# Designing a minibinder for a LysR family regulator

The target is a LysR family transcriptional regulator from Caballeronia.

Target sequence: MELASALQDGALDLAIGYLGKMGENLHQQPLFRRSLVGIVKGGAARKKVRMTLEEFVERKHVVAGTLALTNQLLEKELRSHGAKLRVGIDVPYLLAVPSLVATSDFIAAVPDELADLFSRLADVDVFPLPIKLPDLTVQQFWHARHHNDAGHRWFRGLVAQTLGQN

Starting binder: SRRSRLELSDPDPPVTIAIDENGILLFRLDRDFDPESLSEDEIKVIIEMLEYAGFLLKFRLFGRDFFRSS

The two are predicted to dock like this:
Amino acid sequence: MELASALQDGALDLAIGYLGKMGENLHQQPLFRRSLVGIVKGGAARKKVRMTLEEFVERKHVVAGTLALTNQLLEKELRSHGAKLRVGIDVPYLLAVPSLVATSDFIAAVPDELADLFSRLADVDVFPLPIKLPDLTVQQFWHARHHNDAGHRWFRGLVAQTLGQN
Amino acid sequence: SRRSRLELSDPDPPVTIAIDENGILLFRLDRDFDPESLSEDEIKVIIEMLEYAGFLLKFRLFGRDFFRSS
């Protein structure tokens, strides 16, 4: 059973993720938006925390399998600028990324919420990406039958308070 | 529980969470979910669950790869 059907049939009361528009009778509320930043070896030749598009696409990247959708969004946007992402290494999970960047000439595009963590885990510097990406918003989704239910409304409010930006 | 108990009800978790193969967080609320009946400790546990779920969303962003080219 697909996710939209499970919400419509009442098998699920709430779903959270990036799903786009789900269909009729399903409500949605933005929780936070994802944006990407770059990380690069700290203190090396990168005294500036900015990188041009030319340098960004000439560098090889560390990519992580758990960020596959995010990486494909980045690749799509680069193609619209006549460019391509150069992959130097593909790792199975995200926590390998900062140490590889800190010890190499590779760079990585990572979610902005993780850049602070990665700066604490390894000697990396953070820079803004030299391109703009489409809005990538994580949302909560529920069926219209629950919209005015007091308990469900309370729970959705707690979700927004806990996970929402700002 | 206020329901008729046509079947044995699960007595315990007010909130159940799972993650699907696409990285989507899936929630069920207990049939008789009433936030006013929750203790402060139960609310704290729910908040901790949500914080952990948010952490998972940051690391397991998306299972469905609708931008992937073949």

Every structure and every shift in binding described here comes from computation, not experiment.

## The binder's helix and tail

Q: What happens with Gly54→Asp in the binder's helix and Ser69→Phe in its tail?

A: Predicted affinity falls, so the starting binder remains the current lead. Gly54 only grazes the target's Leu163, whereas Asp54 presses against it, and the pose shifts. A carboxylate may sit badly beside leucine. Position 69 makes no lasting contact either way.

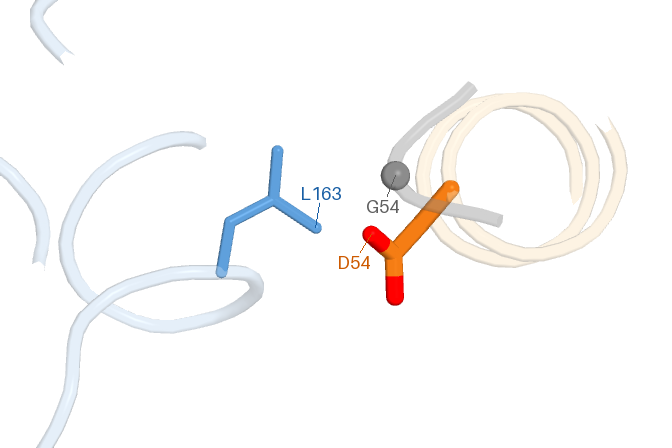
Gly54→Asp beside Leu163, with the old side chain gray, the new one orange and the target blue. Each close-up shows one of several predicted models, with close polar atoms joined by dashes; the text goes by what most predictions agree on, which may be fewer bonds.

Q: What if Gly54→Asp comes with Arg28→Lys, in the binder's second strand?

A: This design also underperforms in silico. Arg28 hydrogen-bonds to the target's backbone at Gly10 and Ala11; Lys28 keeps the Gly10 bond and forms a salt bridge with Asp13. Asp54 again meets the target's Leu163 and, despite pairing with Arg34, is the common suspect.

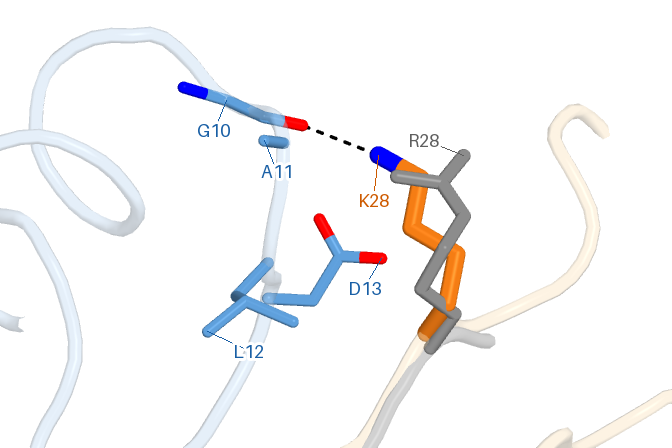
Arg28→Lys with the target's Gly10, Ala11, Leu12 and Asp13.

Q: Do Glu51→Arg in the helix and Phe67→Val in the tail matter?

A: Predicted affinity is essentially unchanged, and neither is kept. Either residue at 51 merely brushes the target's Thr162, and position 67 has no stable partner.

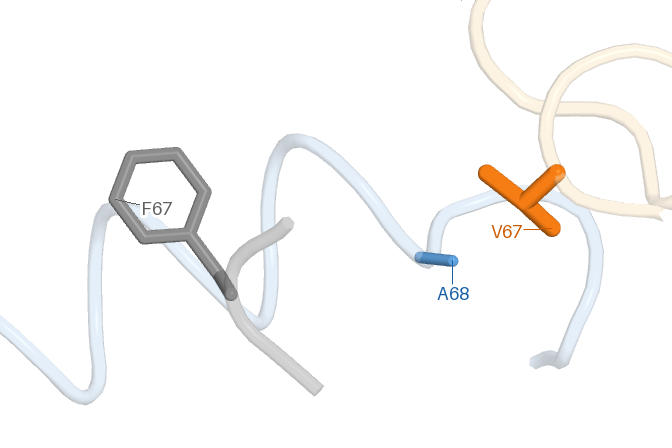
Phe67→Val near the target's Ala68, with the old binder overlaid on the new pose.

Q: How about Leu50→Gln in the helix, with Phe67→Trp?

A: The result is a far poorer predicted binder, with no reliable pose. Leu50 rests on the target's Leu158, Val159 and Thr162. A polar amide probably suits this greasy patch badly, though Trp67 could contribute.

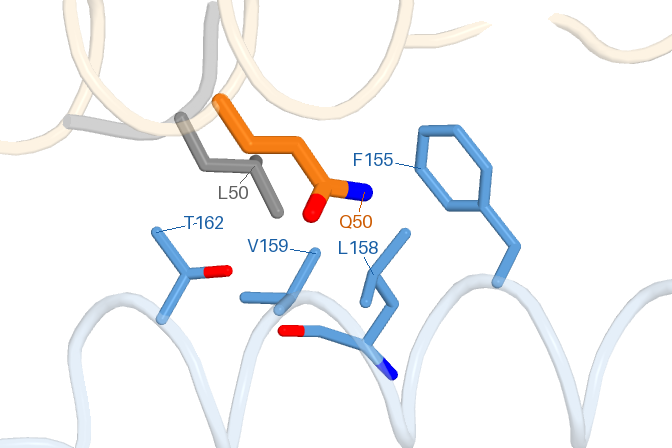
Leu50→Gln with the target's Phe155, Leu158, Val159 and Thr162.

## The paired strands

Q: What does Arg28→Lys do alongside Phe55→Asp in the helix?

A: Predicted affinity rises, and this design becomes the current lead. Lys28 again gives up contacts with the target's Ala11 and Leu12 for a salt bridge to Asp13. Position 55 has no lasting target contact before or after. Either substitution may help, and the result adds to the suspicion on Asp54 earlier.

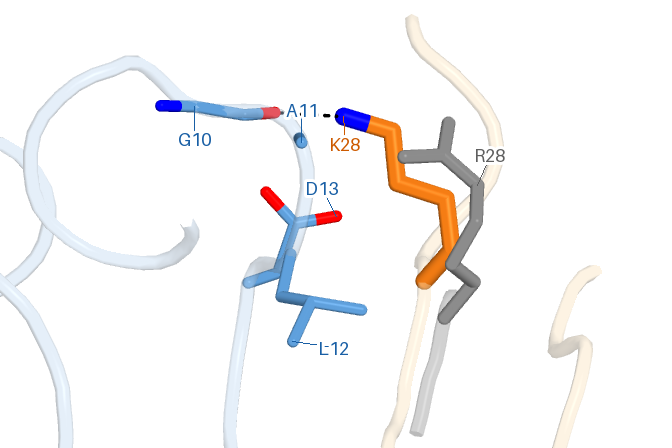
Arg28→Lys beside the target's Gly10 through Asp13.

Q: What follows from Phe27→Ile in the strand and Arg64→Tyr in the loop after the helix?

A: This is a better predicted binder, and both carry forward. Like phenylalanine, Ile27 pairs its backbone with the target's Asp13 and Leu14 and nestles against Leu14, Ile16 and Phe155. Arg64 skims the target's Thr66 loop, while Tyr64 finds no steady partner. Isoleucine's preference for strands may help, but the contacts leave the gain largely unexplained.

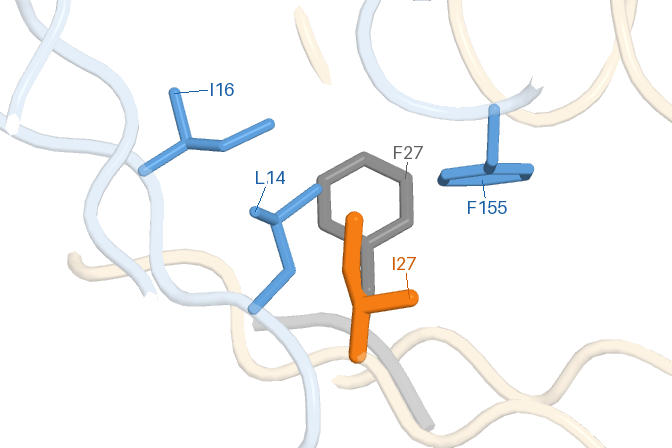
Phe27→Ile among the target's Leu14, Ile16 and Phe155.

Q: And Ile27→Lys, with Gly63→Ala in the loop?

A: Predicted affinity drops sharply, and no dependable pose emerges. Lysine would push a charge into the hydrophobic site that Ile27 fills. Gly63 shares a backbone hydrogen bond with the target's Thr66, which alanine might strain. Either could be responsible.

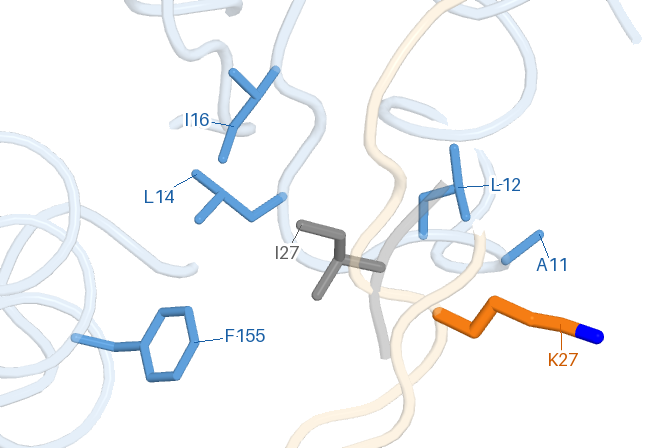
Ile27→Lys with the target's Leu14, Ile16 and Phe155.

## The helix end and the strand edges

Q: How do Leu57→Met and Lys58→His in the helix fare, with Ser70→Arg at the tail's tip?

A: The design outperforms the current lead in silico and replaces it. Flexible Met57 keeps leucine's contacts with the target's Ile16 and Val138 and adds Phe32. Lys58 lies near the target's like-charged Arg34; His58 hydrogen-bonds to it instead, plausibly easing repulsion. Position 70 stays unengaged, while the binder's Tyr64 now reaches the target's Pro111 and Glu113. No single substitution can take the credit.

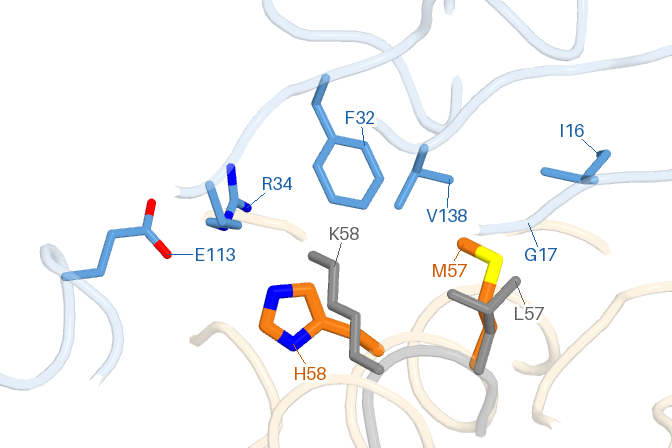
Leu57→Met and Lys58→His with the target's Ile16, Phe32, Arg34 and Val138.

Q: What about Ile24→Val in the strand and Arg68→Leu in the tail?

A: Predicted affinity holds level, so the current lead stays. The shorter valine loses the target's Gly17 but still touches Leu19. Neither residue at 68 engages the target.

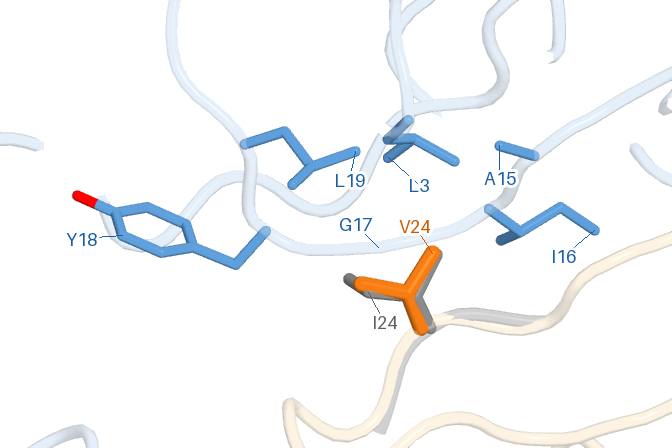
Ile24→Val near the target's Gly17 and Leu19.

Q: What comes of Lys28→Arg and Leu29→Thr in the strand, plus Gly54→Asn?

A: Predicted affinity is lower. Arg28 returns to the target's Ala11 and Leu12, abandoning the Asp13 salt bridge. Thr29 keeps its backbone bond to Asp13 but loses leucine's packing there and on Phe155. Asn54, like aspartate, puts a polar group against the target's Leu163. All three could cost something.

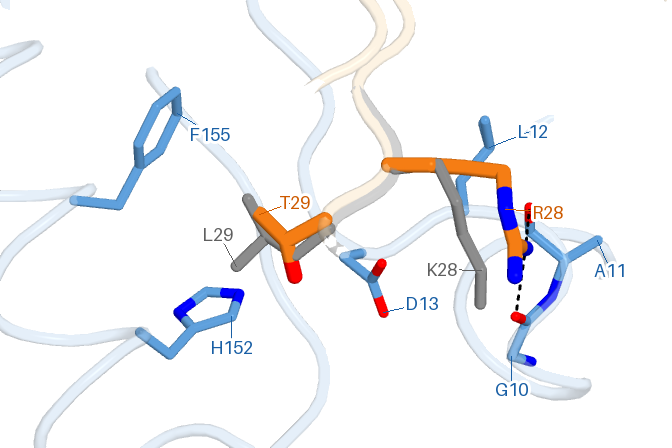
Lys28→Arg and Leu29→Thr with the target's Gly10 through Asp13, His152 and Phe155.

Q: How does the binder take Leu29→Pro, Leu61→Gly at the helix end and Phe66→Met in the tail?

A: It underperforms badly in silico, and the pose moves. Proline has no amide hydrogen, and the backbone bond to the target's Asp13 disappears, along with packing on Phe155. Gly61 forfeits leucine's hold on the target's Tyr18 and Leu69. Phe66 only grazes the target's Arg34; Met66 finds Leu19, apparently too little compensation.

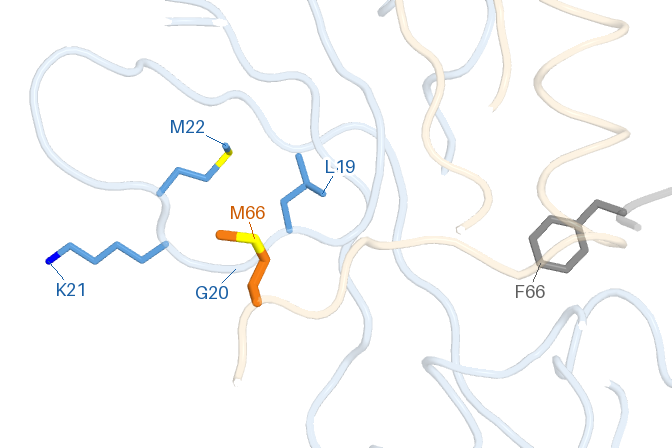
Phe66→Met near the target's Leu19 through Met22, with the old binder overlaid on the new pose.

## The binder's loops and their neighbors

Q: Does anything change with Leu38→Phe in the loop before the helix, and Glu48→Asp within the helix?

A: Predicted affinity stays about the same, and neither is adopted. Both hydrophobic side chains at 38 lie against the target's Trp154, and position 48 makes no stable contact.

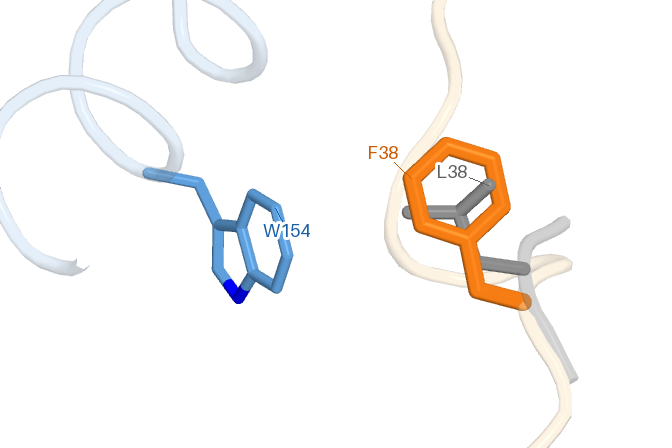
Leu38→Phe against the target's Trp154.

Q: What if Ile24→Val is paired with Ser9→Thr in an early loop?

A: The design performs much like the current lead in silico and is set aside. Position 9 has no steady partner. Val24 again retains the target's Leu19 and loses Gly17, suggesting that the latter contact is dispensable.

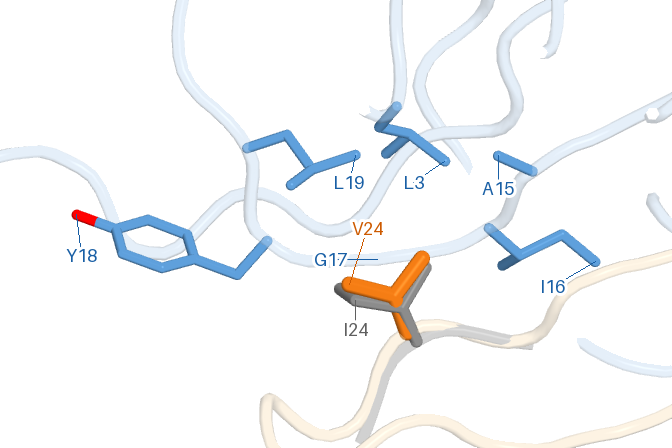
Ile24→Val beside the target's Ala15 through Leu19.

Q: What is the effect of Leu29→Pro with Phe62→Tyr at the helix end and Tyr64→Leu in the loop?

A: Predicted affinity is much lower. Pro29 again lacks the backbone bond to the target's Asp13. Tyr62 leaves phenylalanine's hydrophobic partners, the target's Phe32, Leu136 and Val138, and hydrogen-bonds to Arg34 and Glu113. Leu64 keeps the target's Leu94 and Leu114 but loses Pro111 and the hydrogen bond to Glu113. Blame cannot be apportioned.

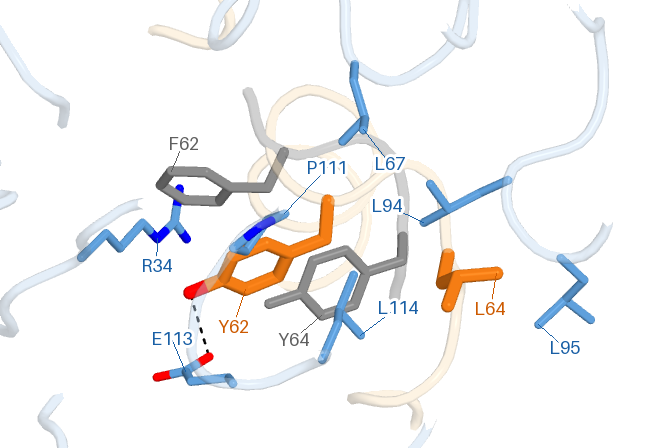
Phe62→Tyr and Tyr64→Leu with the target's Arg34, Leu94, Pro111, Glu113 and Leu114.

Q: How do Leu29→Asn and His58→Trp compare with the current lead?

A: They give a far poorer predicted binder. Asn29 preserves the backbone bond yet loses packing on the target's Asp13 and Phe155, hinting that leucine's side chain matters too. Bulky Trp58 leans on the target's Phe32 and Arg34 without histidine's hydrogen bond.

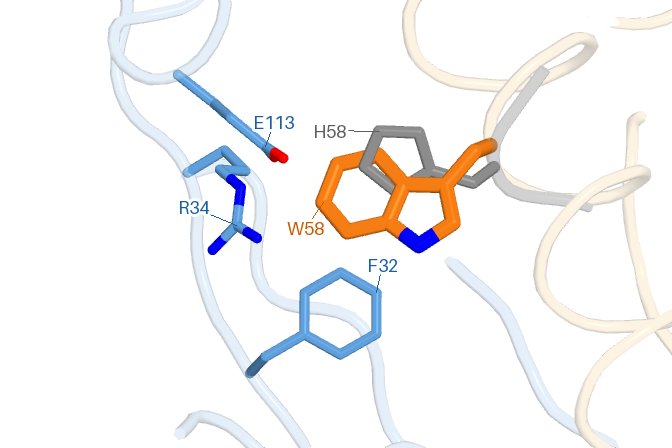
His58→Trp with the target's Phe32, Arg34 and Glu113.

Q: What about Lys28→Gln with Phe62→Met?

A: Predicted affinity falls. Neutral Gln28 bonds to the target's Ala11 backbone instead of Gly10 and cannot form the Asp13 salt bridge. Met62 trades the ring's contacts with the target's Phe32, Arg34, Leu136 and Val138 for Leu114. Either loss could explain the decline.

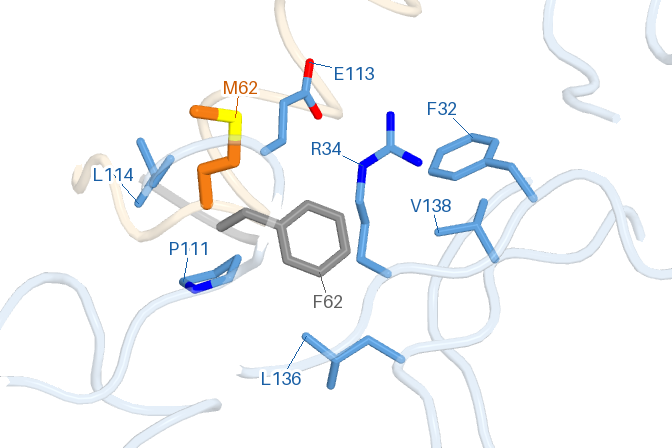
Phe62→Met with the target's Phe32, Arg34, Leu114, Leu136 and Val138.

## What the target wants

The best design is a far better predicted binder than the start, with a confidently modelled interface. It carries Phe27→Ile, Arg28→Lys, Phe55→Asp, Leu57→Met, Lys58→His, Arg64→Tyr and Ser70→Arg.

Its sequence: SRRSRLELSDPDPPVTIAIDENGILLIKLDRDFDPESLSEDEIKVIIEMLEYAGDLMHFRLFGYDFFRSR

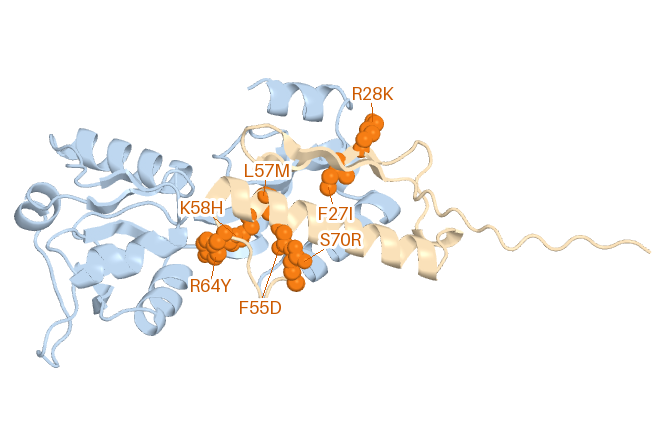
The final complex, with the target pale blue, the binder pale orange and the substituted side chains as orange spheres.

The predictions favor a binder strand paired with the target's Asp13 through Ile16, bearing a hydrophobic residue at 27, lysine at 28 for Asp13, and leucine at 29 for Phe155. They also favor nonpolar cover for the target's helix from Trp154 to Thr162, supplied by the binder's Phe33, Pro35, Leu38, Ile43, Ile46, Ile47 and Leu50.

Farther along, the preferred binder has Met57 and Phe62 against the target's Phe32 and Val138, Leu61 against Tyr18, His58 bonding to Arg34, Gly63 to Thr66, and Tyr64 to Glu113. Binder positions 24 and 38 tolerate similar hydrophobic replacements.

Since substitutions come in groups, the warnings are inferences: avoid charge at 27, proline or polar residues at 29, polar side chains at 50 and 54, and changes that strip the hydrophobic packing from 61 or 62.